# Tuning a nanobody against a Limdunavirus nuclease

The target was a putative HNH endonuclease from Limdunavirus, possibly a single domain of it: MIIQDFPNYSIFKDGTVVNNISGKQLKPSEDRYGYKFVGLYKNKRRFYFRVHRLLAIHFINNPQNLSYVNHKDEDKSNNSVDNLEWCTPSYNVNYGTRNIRMAQTQGHSIKAFKNGIFVGSFYSERKCARELNIDPSHVSKAVRGLQKTAGGYTFEYDI

The starting nanobody, numbered sequentially along its chain: QVQLVESGGGLVQAGDSLRLSCAASGRIADFNAMAWFRQAPGKEREFVAAIERFFTGTYYADSVRGRFTISKDNAKNTVNLRMNSLKSEDTAIYYCAAQDGGYYYGALYEETYNYWGQGTQVTVSS

Structure prediction before any mutation:
Amino acid sequence: MIIQDFPNYSIFKDGTVVNNISGKQLKPSEDRYGYKFVGLYKNKRRFYFRVHRLLAIHFINNPQNLSYVNHKDEDKSNNSVDNLEWCTPSYNVNYGTRNIRMAQTQGHSIKAFKNGIFVGSFYSERKCARELNIDPSHVSKAVRGLQKTAGGYTFEYDI
Amino acid sequence: QVQLVESGGGLVQAGDSLRLSCAASGRIADFNAMAWFRQAPGKEREFVAAIERFFTGTYYADSVRGRFTISKDNAKNTVNLRMNSLKSEDTAIYYCAAQDGGYYYGALYEETYNYWGQGTQVTVSS
């Protein structure tokens, strides 16, 4: 199928994108969020598009006009039509294990000590603050070294 | 230098409709995305709606889906937000934003927008 607005390119249901002039298949790059993307030229300018969105726009009906595209197997490199669905932002954010993975990958593991004695380990600053009943901003400052303690505790990153 | 100016805010009753407009000094057809964000008192600024340059890319926050519609008017060079069935929780300052880079990642992330308006107040009384 010719890509809308980019007539020099075609997209196929398996997620391959082909330059119609050269006949060559584009090799997707990966953005910092793990999504595969391609650069398409129009009028001597390059525009970057995520492959899963290109697939959904061209091959998946969207009667509810939903804005997000979800990978059903949670593998952002598996860009086939059968693995994709239109969804809401909240569905996409909460799908499968994503909330658990985002908390684990975006948070920092933190050890807490009281009077030099190990108290506990927490997978994020927010979790730490909640469990120890401390203002989260104070935990953040103490972990970063902007203050020595928060709520009477000291902290270090868990290596 | 792009300037964005919001208009159409005001005080309305719950259940009313309101239309916001964002006028741009640059051509809106040349932005990769334009969006509305809002900030309620004591809360962080949150995404409301966005419209992309290519394809039929529109995005809505779950809280406004089915009630709000984002659109472009190329003739007037404005991006508009039609807000139907307004609720008290829609009370906020509404900001227009534009993304002018050749590189496009997503319209939901506040940090990808280069230009911002000063905001227009929307107040919904019960």

All structures and binding outcomes here came from computation, and none was measured.

## The CDR3 aromatics and their CDR2 partners

The first design carried I28L+R53W+Y104F. Binder I28 had no lasting contact, binder R53 lay against target F47 near the like-charged R45, and Y104 grazed target Y48. With these substitutions, the nanobody ranked far below the starting design as a predicted binder. It could not be placed reliably on the target, so the damage could not be traced to one position. The starting design remained the template, the best so far and the base for further substitutions.

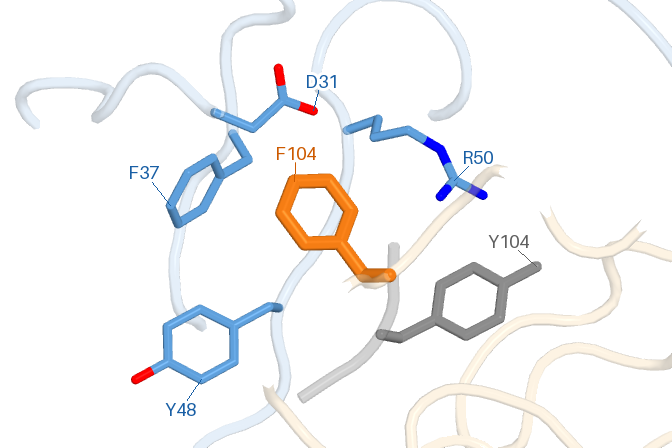
Y104F beside target D31, F37, Y48 and R50, with the old side chain gray, the new one orange and target residues blue. Only one of the repeated predictions is pictured each time, with dashes for its possible hydrogen bonds; the text goes by what most predictions agree on, which may be fewer bonds.

Y104L+Y105F+G106F rewrote a stretch of CDR3. Besides the light touch of Y104, Y105 rested on target D31 and hydrogen-bonded to R50 through the backbone, while G106 had no steady partner. The computed verdict was a probably better binder, and this became the template. L104 packed against target F49, F105 against R50, and F106 against Y33 and R50. Together they may have buried more nonpolar surface, including the flat face of the arginine.

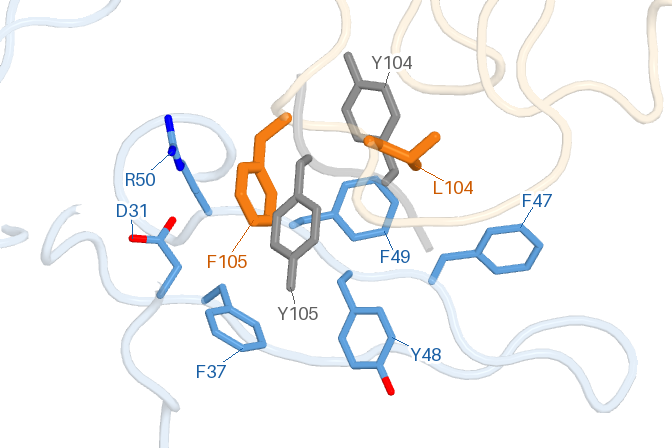
Y105F and Y104L near target D31, F37, F47, Y48, F49 and R50.

Next came F55G+L104M+L108M. In CDR2, F55 nestled among target I3, Q4, F6, F49, L54 and I57, with a backbone hydrogen bond to D5. L104 touched target F49, and L108 touched Y68. This form of the binder was predicted to grip far less tightly, and no dependable pose emerged. Removing a ring from such a hydrophobic pocket was the obvious suspect, although the methionines could have contributed.

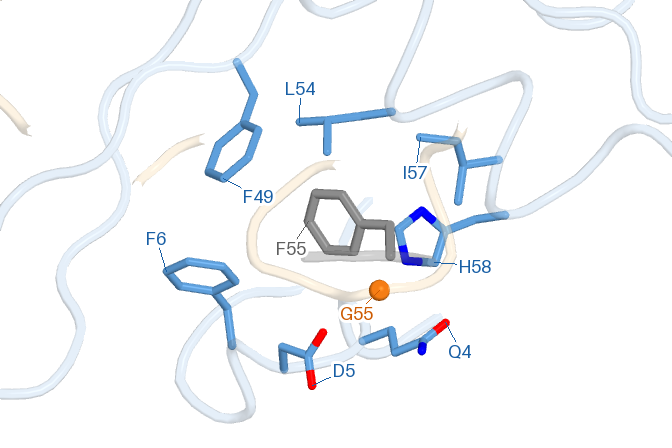
F55G, laid onto the earlier design's pose, among target Q4, D5, F6, F49, L54, I57 and H58.

F105W enlarged the CDR3 ring lying on target R50. The complex was expected to be about as stable as before, so the template kept F105. The tryptophan hydrogen-bonded to target D31 and spread across F37, Y48, F49 and R50. There was evidently room for it, but the extra contacts brought no clear gain.

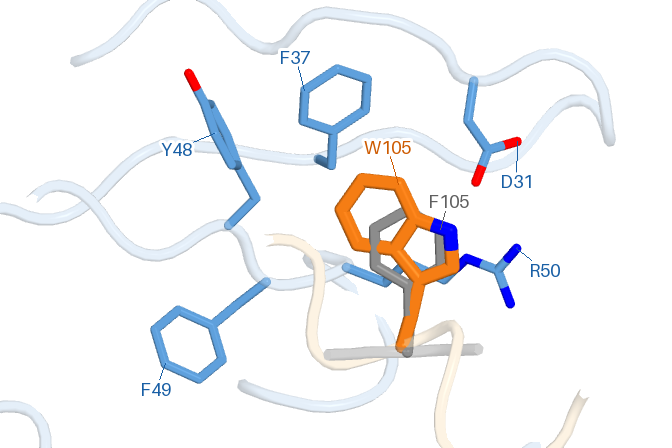
F105W with target D31, F37, Y48, F49 and R50.

## CDR2 and the surrounding surface

F55A changed only the binder residue in the pocket around target F6, F49, L54 and I57. Predicted binding worsened drastically, and the model found no convincing pose. This isolated position 55: a methyl group, like glycine's bare backbone, presumably left empty the space that the ring had filled.

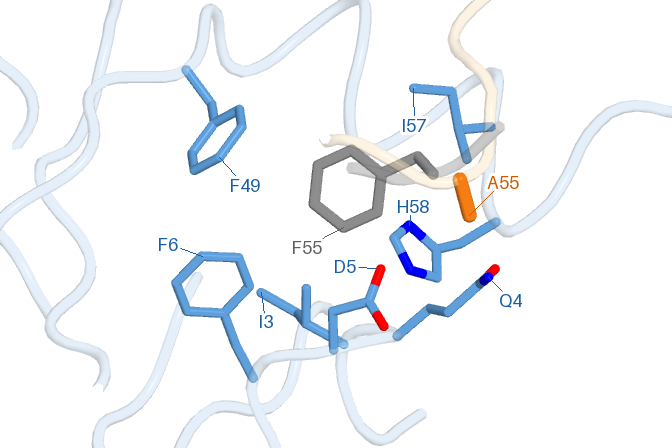
F55A, laid onto the earlier design's pose, among target I3, Q4, D5, F6, F49, I57 and H58.

In T58I+Y59P+E111S, two substitutions fell in CDR2 and one in CDR3. T58 had a backbone hydrogen bond to target S67, Y59 packed on target R53 and S67 and hydrogen-bonded to that arginine, and E111 had no regular contact. The design ranked far below the template in the predictions, with no trustworthy placement. Proline lacks both the tyrosine's hydroxyl and a backbone NH, so it may have disrupted this strand, but it was not tested alone.

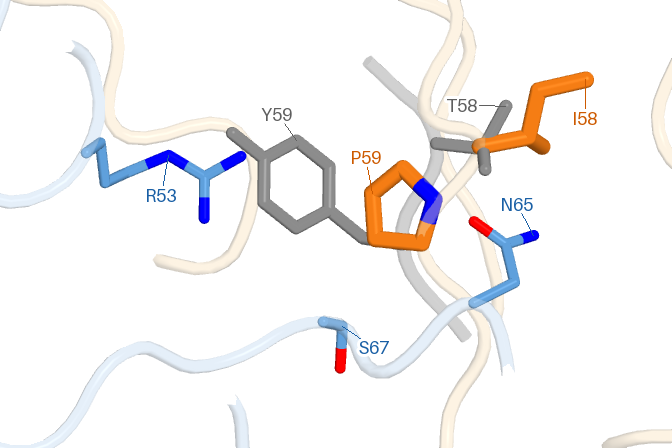
Y59P and T58I beside target R53, N65 and S67.

Y59D+F106E+E111Y replaced the same tyrosine at target R53 and S67, the ring on target Y33 and R50, and the unengaged glutamate. It was computed to be a probably worse binder. The pose moved, and D59 only brushed target R53 and S67. E106 formed a salt bridge with target R50, while Y111 skimmed R32 and Y33. Acids opposite arginines look attractive, but here they apparently failed to make up for the lost aromatic packing.

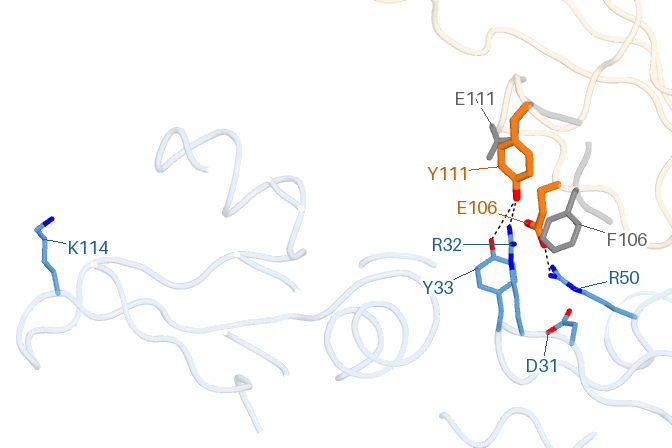
F106E and E111Y with target D31, R32, Y33, R50 and K114.

## The edges of CDR3

G102R put a long, charged side chain on a CDR3 position with no steady contact. This form was predicted to hold the target about as tightly, and the template stayed unchanged. R102 just reached target Y48, and framework D62 picked up target T88. The arginine was probably too peripheral to matter much.

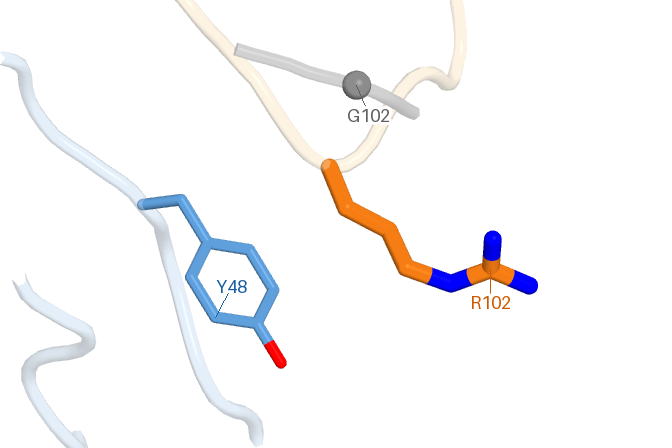
G102R near target Y48, with the old binder laid onto the new pose.

L108V shortened the CDR3 side chain resting on target Y68. The modelled complex was about as stable as before, and the substitution was not kept. V108 still met Y68. Elsewhere, binder N32 gained target F47 and L104 gained D31, while binder Y60 and R65 lost hydrogen bonds to target S67 and F106 left Y33. Gains and losses may have cancelled.

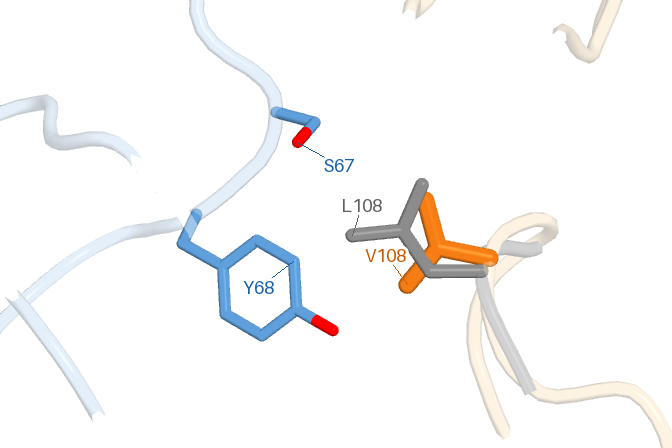
L108V beside target S67 and Y68, with the old binder laid onto the new pose.

## The CDR2 tip and the loops around it

F54L altered the CDR2 ring that sat against target D5, F6, F47 and F49. Predicted binding fell sharply, leaving no reliable pose. Leucine is also hydrophobic, so this aromatic patch probably required the size and flat shape of the phenylalanine.

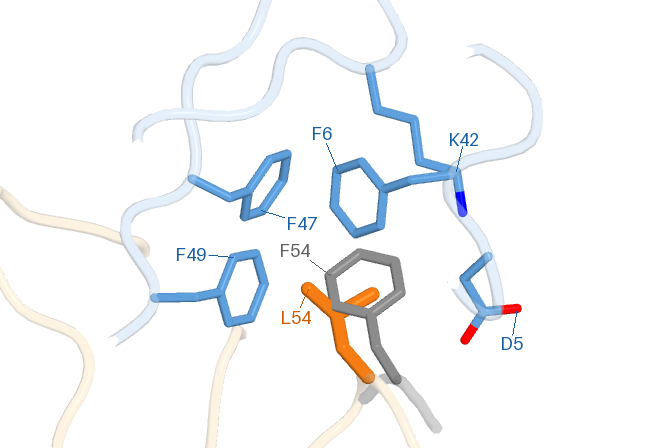
F54L among target D5, F6, K42, F47 and F49.

G57Q+G102R+Y109R changed one CDR2 and two CDR3 positions, none in steady contact with the target. The design ranked above the template as a predicted binder and replaced it. In a shifted pose, Q57 packed on target I57, R102 had no stable partner, and R109 sat near the like-charged target R32.

Binder E52 now formed a salt bridge with target R53, T56 hydrogen-bonded to target Q4, and T58 made a backbone hydrogen bond to target N65. In exchange, Y59 stopped packing on target R53, and Y60 and D62 lost hydrogen bonds involving the backbone. A reseated CDR2 plausibly explained the gain, though no single substitution could be credited.

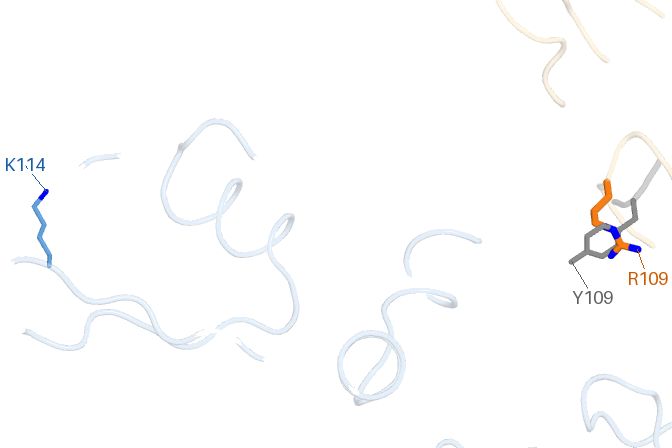
Y109R near target K114.

F54W+Y59V+R102Y followed. F54 occupied its aromatic patch, Y59 hydrogen-bonded to target R53 and lay on L66 and S67, and R102 had no steady contact. The prediction marked it as a probably worse binder, and it was dropped. W54 kept the old partners and added target K42, V59 retained only S67, and Y102 grazed R46 and Y48. The pose shifted, returning F106 to target Y33 and R50 but breaking links to Q64 and N65. Either the bulkier ring or the missing tyrosine could have been responsible.

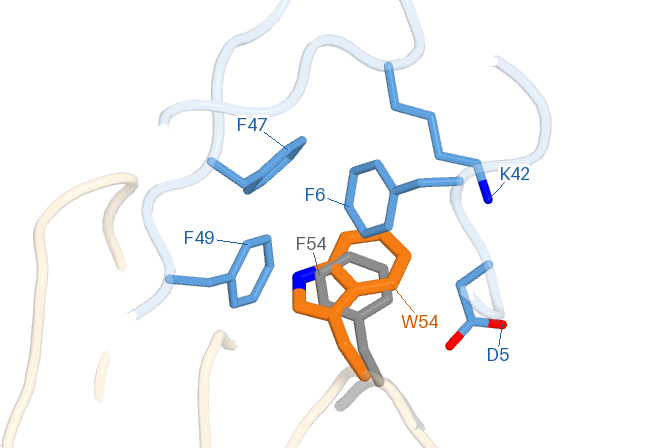
F54W among target D5, F6, K42, F47 and F49.

A29S+R53T+L108T touched all three loops. A29 had no consistent partner, binder R53 lay on target F47 near R45, and L108 brushed target S67 and Y68. This form was predicted to grip less tightly and was not kept. S29 grazed target F47, T53 lost contact, and T108 barely met Y68. As the pose moved, Q57 traded target I57 for L66 and W86, and the hydrogen bonds to target Q4 and N65 disappeared. The binder arginine's packing may have been worth more than its charge repulsion cost.

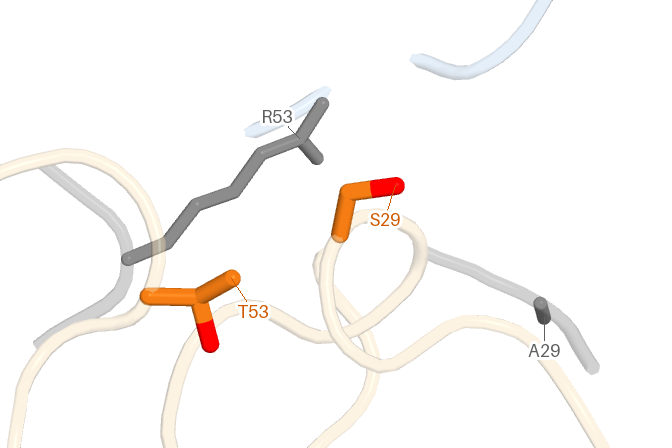
R53T and A29S, with the old binder laid onto the new pose and no target residue close enough to draw.

## CDR1 and the flanks of CDR3

D30E lengthened a CDR1 acid that already formed a salt bridge with target R45. The complex was computed to be more stable, and this became the template. E30 kept the bridge, while framework Y60 gained a backbone-to-backbone hydrogen bond with target N65. The extra methylene may have let the charges pair while the rest of the nanobody settled more comfortably.

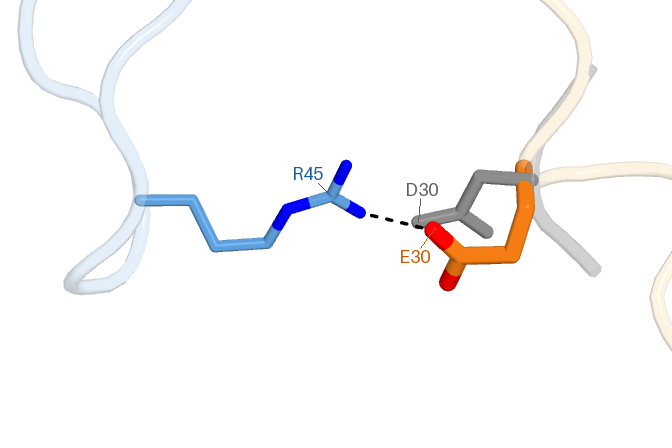
D30E with target R45, with the old binder laid onto the new pose.

G101V+F106L+Y115F lay entirely in CDR3. G101 and Y115 had no steady contacts, whereas F106 by now packed on target R53. Predicted binding worsened greatly, and the template stood. V101 barely reached target R45, and neither L106 nor F115 engaged the target. The pose shifted, costing hydrogen bonds to target Q4 and N65 and the packing of Y59 on W86. Losing the ring at 106 or the flexibility of glycine at 101 could have unsettled the loop.

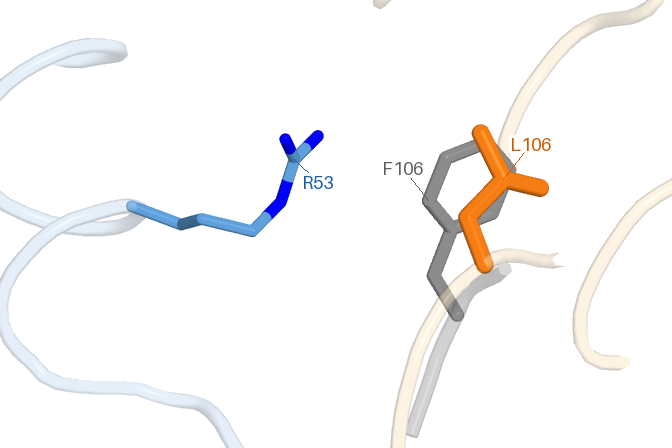
F106L beside target R53.

L108V was then tried on the newer template, where the leucine packed on target S67. With valine, the nanobody ranked higher as a predicted binder, and the substitution was kept. V108 touched both target S67 and Y68. The same change had been neutral earlier, so its compact shape probably suited the shifted pose in particular.

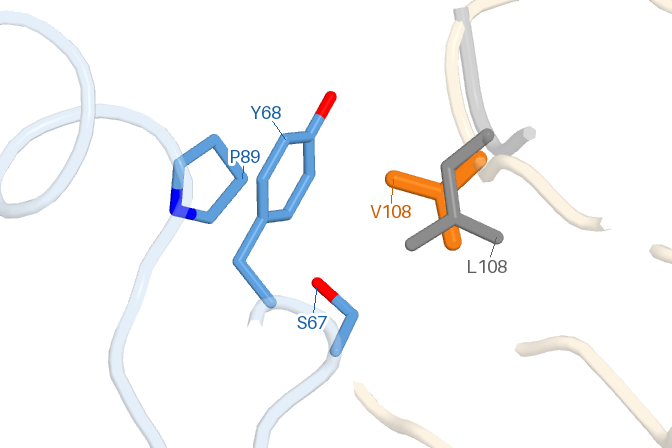
L108V with target S67, Y68 and P89.

## What the target wants

That last design was the best overall, with a confidently modelled interface and predicted binding far better than the start. It carried D30E+G57Q+G102R+Y104L+Y105F+G106F+V at 108 (L108V)+Y109R.

Its sequence: QVQLVESGGGLVQAGDSLRLSCAASGRIAEFNAMAWFRQAPGKEREFVAAIERFFTQTYYADSVRGRFTISKDNAKNTVNLRMNSLKSEDTAIYYCAAQDGRYLFFAVREETYNYWGQGTQVTVSS

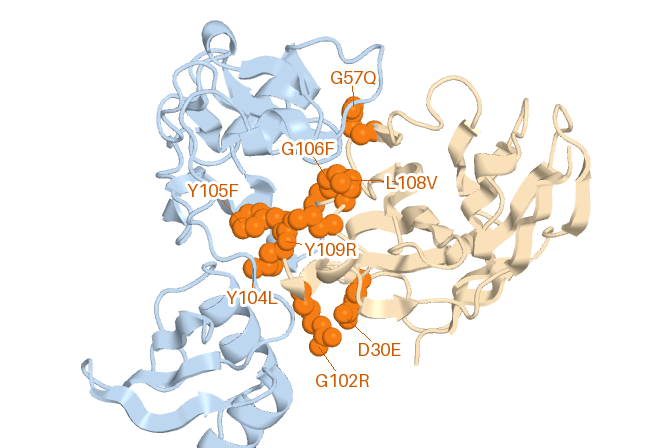
The whole final complex, with the target pale blue, the binder pale orange and side chains that differ from the start as orange spheres.

Above all, the predictions favored two phenylalanines in CDR2: F54 against target F6, F47 and F49, and F55 in the pocket lined by target F6, F49, L54 and I57. Around them, they favored polar partners, with binder E52 and Y59 at target R53, T56 at target Q4, and T58 and Y60 along target N65. At binder position 30, glutamate did better than aspartate opposite target R45.

In CDR3, they favored an aromatic at 105 over target F37, Y48, F49 and R50, where phenylalanine was enough, and a compact valine at 108 against target S67 and Y68 in the later pose. Keeping binder R53, Y59 and F106 also looked wise, although their replacements always came with other substitutions.

The clearest thing to avoid was shrinking F54 or F55. Trading rings for acids also fared poorly in the one design that tried it, and extra contacts alone did not guarantee better predicted binding.